Single swaps in a minibinder against a Luteolibacter TriTu family immunity protein

The target is a TriTu family immunity protein from an unclassified Luteolibacter, and the starting design is a helical minibinder of 83 residues. All structures and binding outcomes here are computed predictions, not experimental measurements.

Target sequence: MPFHESFPDLISGRGFDSYQSGLVARFKAHRIDYSVTYGAPSPKSAMWLDFETDDAIGRVTLWESGECDMEVLDATTGGDLLREHYEFKTTEEFFATYPKVPLLLRKMRGDILPLKE

Starting design: MSEEEREEERERYKEIFREFYREMRRRQPPESWEENPEELQRVIEEVAEYLIEKYNDKDLVKDIAAQYFRRRIEFFLRRRRRR

Co-folded model of the target and the binder:
């Protein structure tokens, strides 16, 4: 898939569907419950990616404007472990960035070493 | 409180917390409060009512529902930034 798709192509055009078989397989292998939802059509439609493990819930919300919210919640306390906002210029930037959410879920579970920042 | 009781309490919270988020996802409410705040609130209340009946824990479910609603408002306020 070309990385030059627009945000409306991914969301309103449902272009993100082209990635689903690979992502479903990847997150199943990582033992992460994963789903995608397209919001109702609107002047600024949204799509969200949901991730869940026993201990955490992650969500990535992407709007057709390139605005993006990323959150990870500790399911034991309800506390925020990640809460970030982005304004991406290109879909390539989005694809390069959102994996930090499922990566954090794997680190919390001890599947990989924590990254120090 | 015994260690066993603390563990049971953490597991109960976690179960209800995860179930609340799963029910919200299943019902696909409006993402933004300002887009359709009545529908968002209606769905939150429906999920809370369902879980209160299922788990018989009104205070815990209401706390989780209030946290959810607050987060949606906070994200809305962030999106109003000019950058």
């Amino acid at each position: 898939m070309p990385f030059h798709e627009s945000f409306p192509d991914l969301i309103s055009g449902r272009g993100f569907d082209s990635y689903q078989s690979g992502l479903v397989a990847r997150f199943k292998a990582h033992r992460i419950d994963y789903s995608v939802t397209y919001g109702a059509p609107s002047p600024k439609s949204a799509m969200w990616l949901d991730f869940e493990t026993d201990d955490a819930i992650g969500r990535v919300t992407l709007w057709e404007s390139g605005e993006c919210d990323m959150e990870v919640l500790d399911a034991t306390t309800g506390g925020d472990l990640l809460r970030e906002h982005y304004e991406f210029k290109t879909t390539e930037e989005f694809f390069a960035t959102y994996p930090k959410v499922p990566l954090l879920l794997r680190k919390m579970r001890g599947d990989i070493l924590p990254l120090k920042e | 409180m015994s260690e066993e009781e603390r563990e049971e309490e953490r597991e109960r919270y976690k179960e209800i917390f995860r179930e609340f988020y799963r029910e919200m996802r299943r019902r696909q409410p409006p993402e933004s409060w300002e887009e359709n705040p009545e529908e968002l609130q209606r769905v939150i209340e429906e999920v809370a009512e369902y879980l209160i009946e299922k788990y018989n824990d009104k205070d815990l479910v209401k706390d989780i529902a209030a946290q959810y609603f607050r987060r949606r408002i906070e994200f809305f306020l962030r999106r109003r930034r000019r950058r």

The binder lays two helices across the target's strands and adjoining loops. On helix 1, Y13, F17 and Y21 cover a patch formed by target I57, L73 and A75 to G78, while K14, R18, R22 and R25 face an acidic stretch from target D50 to D55. On helix 3, R71, R72, E74, F75, R78 and R79 meet a more mixed surface that includes target W63, D69, E71, D80, R83 and H85. Below, residues belong to the binder unless marked as the target's, and each variant is one swap in the incumbent, the best design so far.

The first swap is R72Q, on helix 3. R72 forms a salt bridge with target E71 but also sits near the positive charge of target R59. The variant ranks lower than the starting design. Q72 only grazes target R59, the bridge is gone, and F75 and R79 lose contacts too. The pairing with target E71 seems to be worth more than relief from the nearby repulsion.

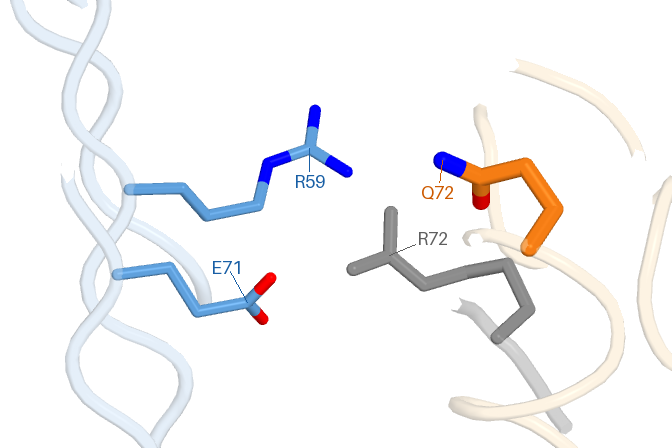
R72Q beside target R59 and E71, with the old side chain in gray, the new one in orange and target residues in blue. Here and below, any dashes link polar atoms that lie close in one sampled model; the text goes by what most predictions agree on, which may be fewer bonds.

R18K changes a helix 1 arginine that bridges to target E52 and D54, rests against target A75 and hydrogen bonds to the backbone of target T53. Computed binding goes up, and this variant becomes the incumbent. K18 retains most of these contacts, exchanging the salt bridge with target D54 for a hydrogen bond to that residue's backbone. Lysine's compact charged tip may fit better among the backbone carbonyls.

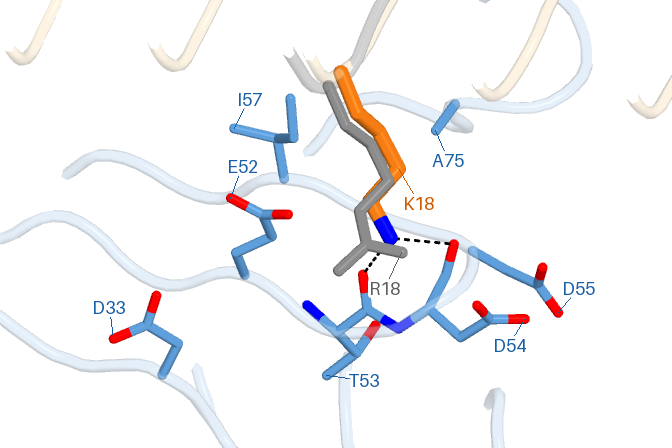
R18K with target E52, T53, D54 and A75.

K18E reverses the charge of that lysine, which pairs with target E52 and bonds to the backbone of target T53 and D54. The variant is predicted to bind far more weakly, so K18 stays. No reliable pose emerges, leaving no contacts to inspect. A carboxylate would probably be repelled by the acidic stretch, and it cannot donate hydrogen bonds to carbonyls.

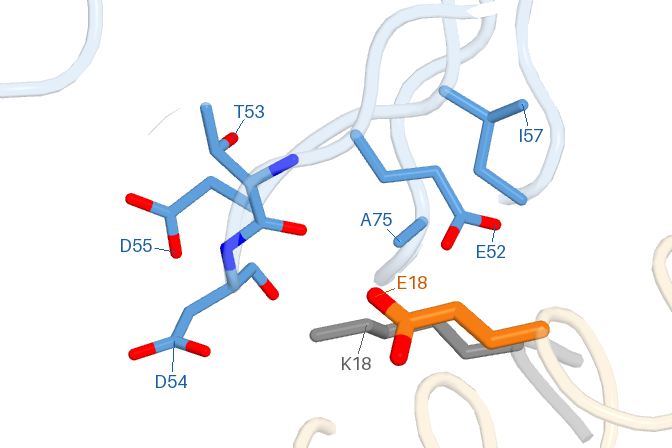
K18E with target E52 to D55, I57 and A75.

One turn earlier, K14R replaces a lysine that pairs with target D55 and lies against target A75 and T76. The ranking is essentially unchanged, and the incumbent keeps K14. Arginine makes the same salt bridge and the same packing, which suggests that either long cation can serve here.

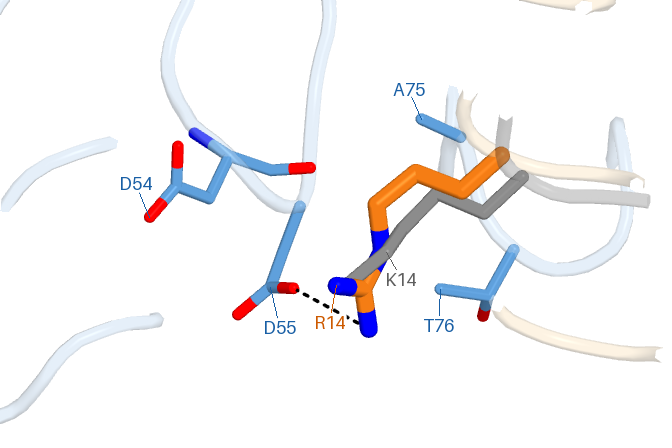
K14R near target D55, A75 and T76.

On helix 3, R78F puts an aromatic ring in place of an arginine that leans on target H85, close to the like charge of target R83. Computed binding stays about level, and the swap is not kept. F78 still contacts target H85. Removing the charge brings no net gain, so the repulsion may be mild.

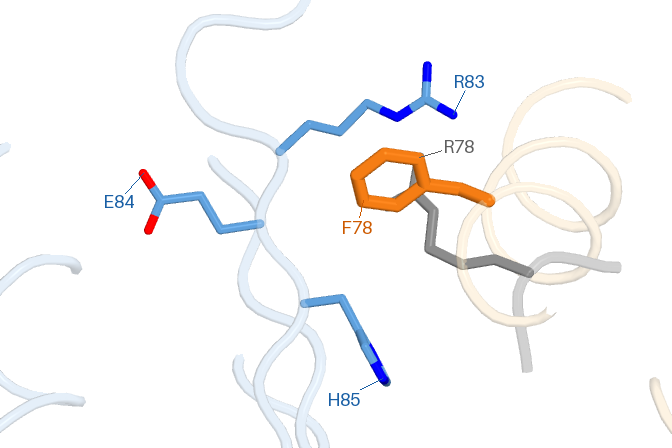
R78F opposite target R83, E84 and H85.

R78S shortens the same arginine, with its contact to target H85 and its proximity to target R83. This variant ranks alongside the incumbent, which stands. S78 makes no lasting contact with the target, so position 78 appears to contribute little in this design.

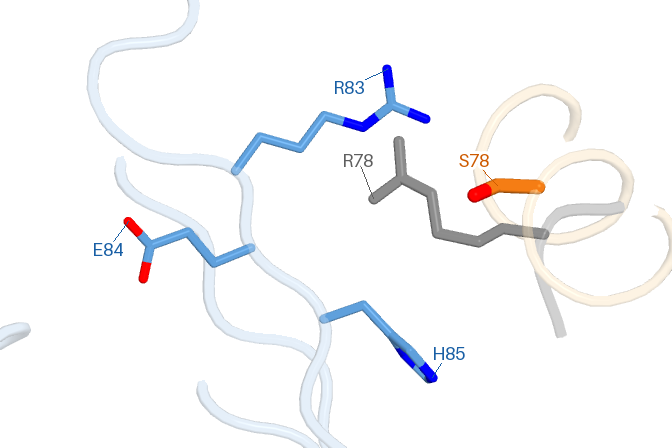
R78S with target R83 to H85.

Near the end of helix 3, R82A removes a side chain that forms a salt bridge with target E87. The swap is predicted to strengthen binding and is carried forward with R18K. A82 only brushes target H85 and E87, and the contacts do not explain the gain. Alanine might steady the helix or ease charge crowding in the arginine-rich tail.

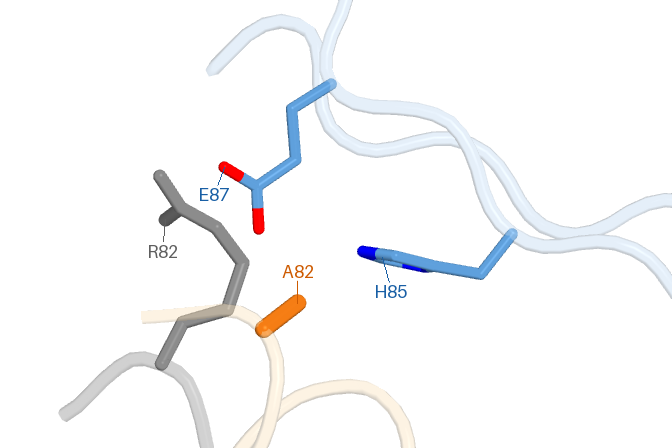
R82A near target H85 and E87, with the old binder laid onto the new pose.

R71K alters a helix 3 residue with three roles: packing against target L73, hydrogen bonding to the backbone of target G78 and pairing with target D80. Predicted affinity holds steady, and R71 remains. K71 fills all three roles and adds a backbone hydrogen bond with target R83. Reach and positive charge seem to matter more than the shape of the tip.

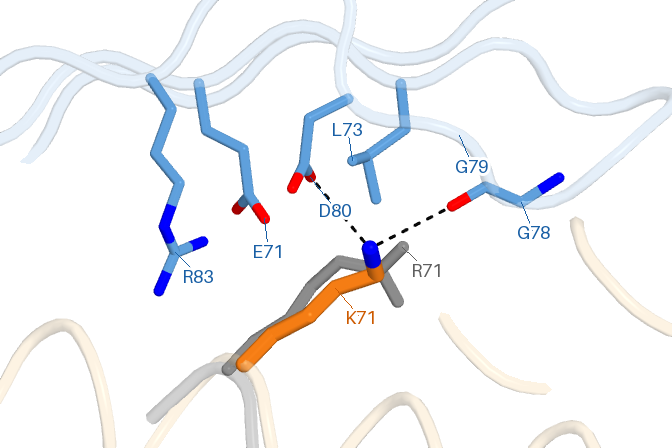
R71K among target L73, G78, D80 and R83.

Y13F takes the hydroxyl off a helix 1 ring that lies along target A75, T76, T77 and G78. The variant ranks about the same, so the incumbent retains Y13. Phenylalanine covers the same stretch, implying that the ring supplies the contact and the hydroxyl is dispensable.

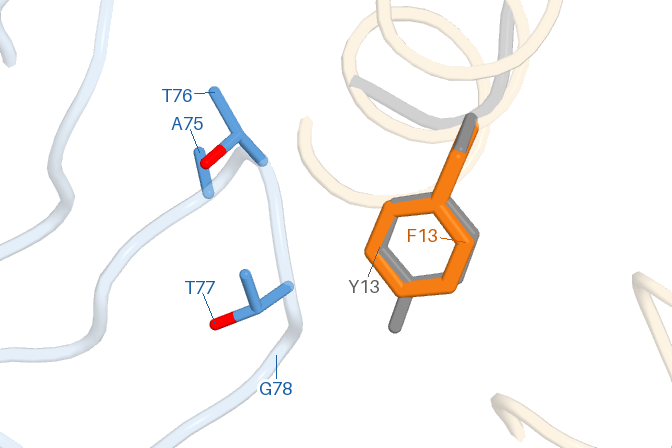
Y13F along target A75 to G78.

F75Q places a polar amide on helix 3 where a phenyl ring presses against target D69, E71 and R83. The swap is expected to enhance affinity, and it joins R18K and R82A in the incumbent. Q75 hydrogen bonds to target D69 and packs against target W63. An amide likely suits these charged surroundings better than a ring that covers carboxylates without bonding to them. R79 loses its bridge to target D69, but in the binder's loop Q28 gains a hydrogen bond to target R59 and P30 a backbone bond to target A40, which may also help.

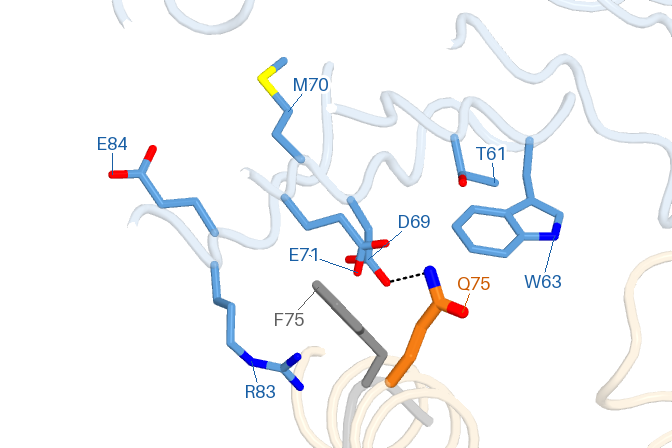
F75Q among target W63, D69, E71 and R83.

In that loop, E31Q neutralizes a glutamate that only skims target W48. Computed binding hardly moves, and the swap is set aside. Q31 makes a similarly faint contact with target S42. Neighboring loop contacts shift, but position 31 itself looks peripheral.

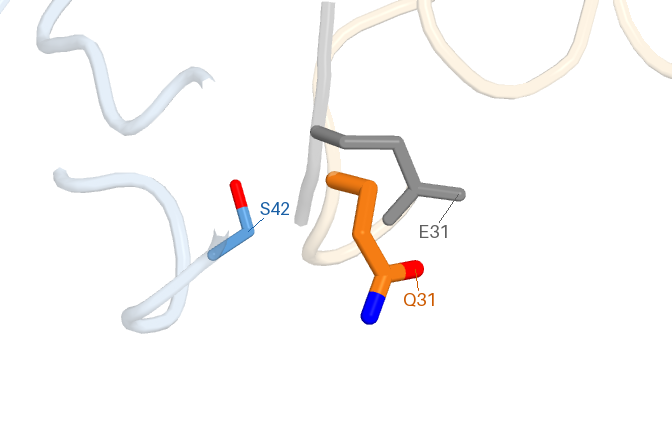
E31Q next to target S42.

Q67F introduces a ring on helix 3 where glutamine just reaches target G78. The variant is predicted to bind more weakly than the incumbent. F67 does pack against target L73 and G78, but Q28 loses target W48 and R59, and P30 loses its backbone bond to target A40. The added bulk may shift the binder enough to cost more at the loop than it gains locally.

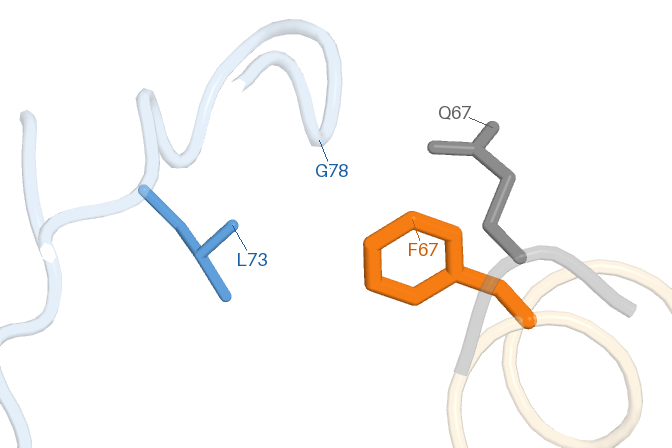
Q67F beside target L73 and G78.

R78L returns to position 78, where the incumbent's arginine now forms a salt bridge with target D69 while still lying by target H85 and R83. Computed binding goes down. L78 keeps only the contact with target H85, and the loop hydrogen bonds from Q28 and P30 disappear. Phenylalanine and serine are tolerated in the earlier design, which lacks this bridge, so the arginine has probably become more useful since, though an effect specific to leucine is possible.

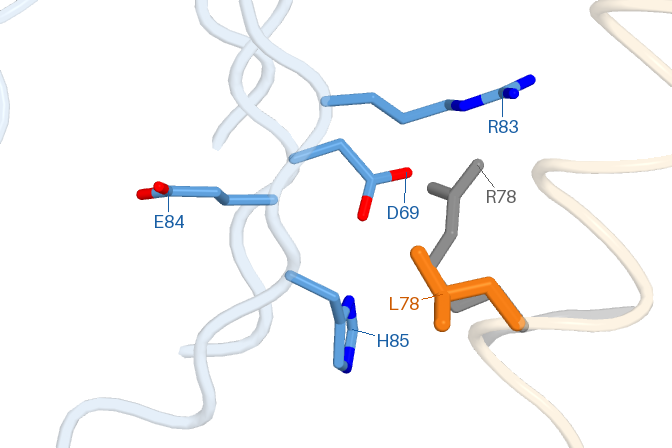
R78L with target D69, R83 and H85.

R71S puts a short, neutral side chain in place of the arginine spanning target L73, G78 and D80. It ranks far lower. S71 hydrogen bonds to target R83 but makes none of the three original interactions, and loop contacts to target A40 and K44 are lost as well. Set beside the tolerated lysine, this points to a need for a long cation.

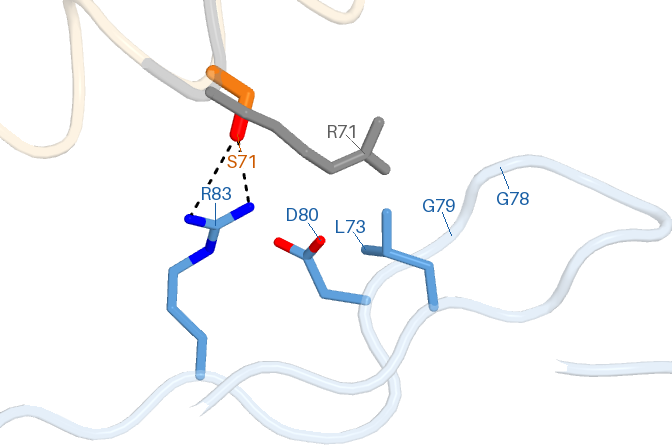
R71S with target L73, G78, D80 and R83.

Q75E puts a charge on the side chain that touches target W63 and hydrogen bonds to target D69. The swap is expected to reduce affinity, and Q75 stays. E75 sits close to the negative charges of target D69 and E71, without the hydrogen bond. Since the two side chains are nearly the same shape, repulsion and the missing donor are the likely causes.

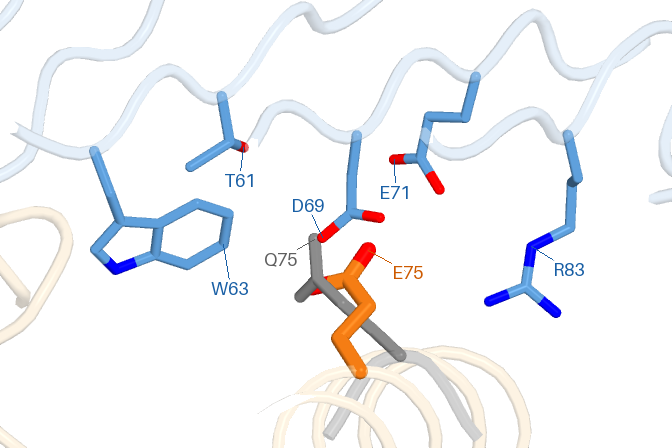
Q75E facing target W63, D69 and E71.

Back on helix 1, Y21L substitutes a smaller hydrophobic residue for the tyrosine resting on target I57 and L73. Computed binding drops sharply. L21 touches target I57 but no longer target L73, and the loop loses contacts with target A40 and K44. The broad ring seems necessary to span both hydrophobic residues.

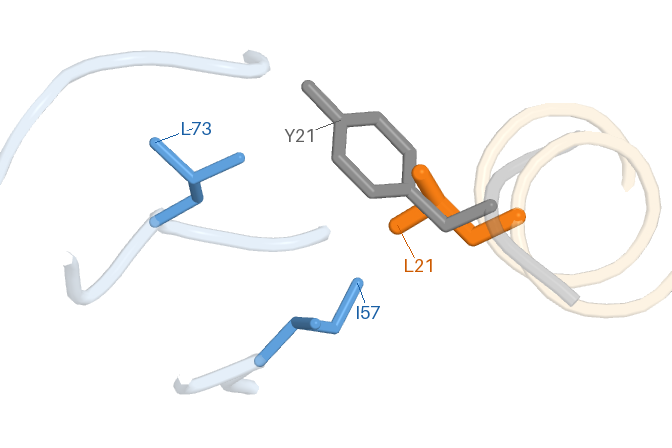
Y21L over target I57 and L73.

Y21E brings an acid to the same site, where tyrosine covers target I57 and L73. This variant ranks lower, and Y21 is retained. E21 also reaches only target I57, consistent with a need for the ring, while R25 moves its salt bridge from target E52 to target D50. The contacts do not clearly explain why glutamate costs less than leucine.

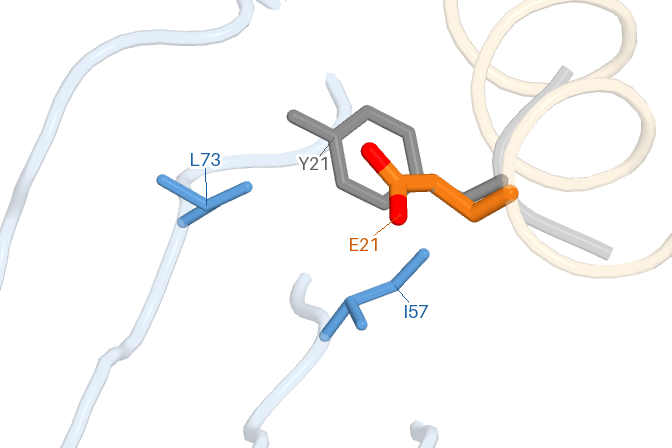
Y21E with target I57 and L73.

R83L changes the binder's C-terminal residue, which has no persistent contact with the target. Predicted binding is about the same, and the incumbent stands. The leucine also stays clear of the target, so this position appears to lie outside the interface.

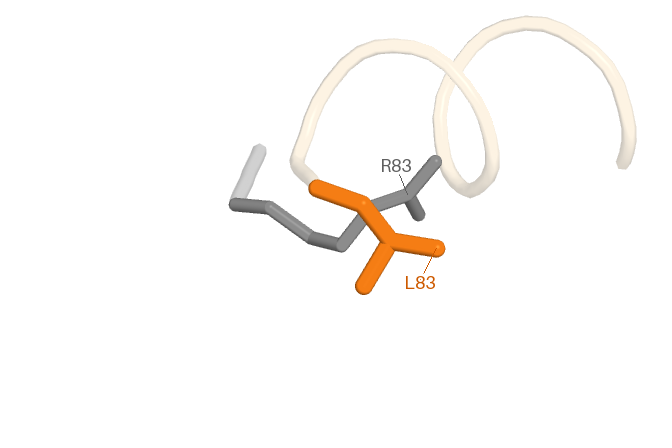
The binder's R83L swap, with the old binder laid onto the new pose and no target residue near enough to draw.

The best design overall carries R18K, F75Q and R82A. It ranks far higher than the starting design, and its interface is predicted with confidence.

Final design: MSEEEREEERERYKEIFKEFYREMRRRQPPESWEENPEELQRVIEEVAEYLIEKYNDKDLVKDIAAQYFRRRIEQFLRRRRAR

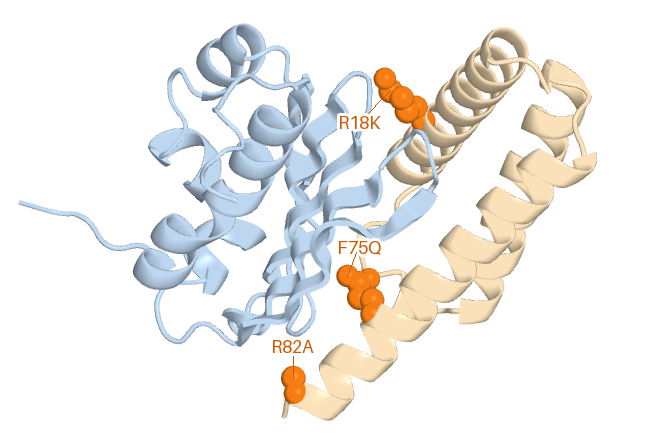
The final complex, with the target in pale blue, the binder in pale orange and the side chains changed from the start as orange spheres.

The predictions favor a binder that covers the target's small hydrophobic patch with aromatic rings and meets the surrounding acids with long cations. On helix 1, Y21 should span target I57 and L73, which neither leucine nor glutamate manages. F17 shares that patch, though it is untested, and position 13 accepts tyrosine or phenylalanine. Along target E52 to D55, position 18 prefers lysine to arginine, position 14 takes either, and the untested R22 and R25 add salt bridges.

On helix 3, the favored residues are arginine or lysine at 71 to reach target D80, arginine at 72 for target E71, and glutamine at 75 to hydrogen bond with target D69. R78 is worth keeping once it also pairs with target D69. Alanine is preferred to arginine at 82, while binder positions 31 and 83 are indifferent to the swaps tried. The predictions argue against acids at 18, 21 or 75, a short side chain at 71 and a bulky ring at 67. Several lower-ranked variants also lose loop contacts from Q28 or P30, so a local gain in packing is best weighed against what it displaces elsewhere.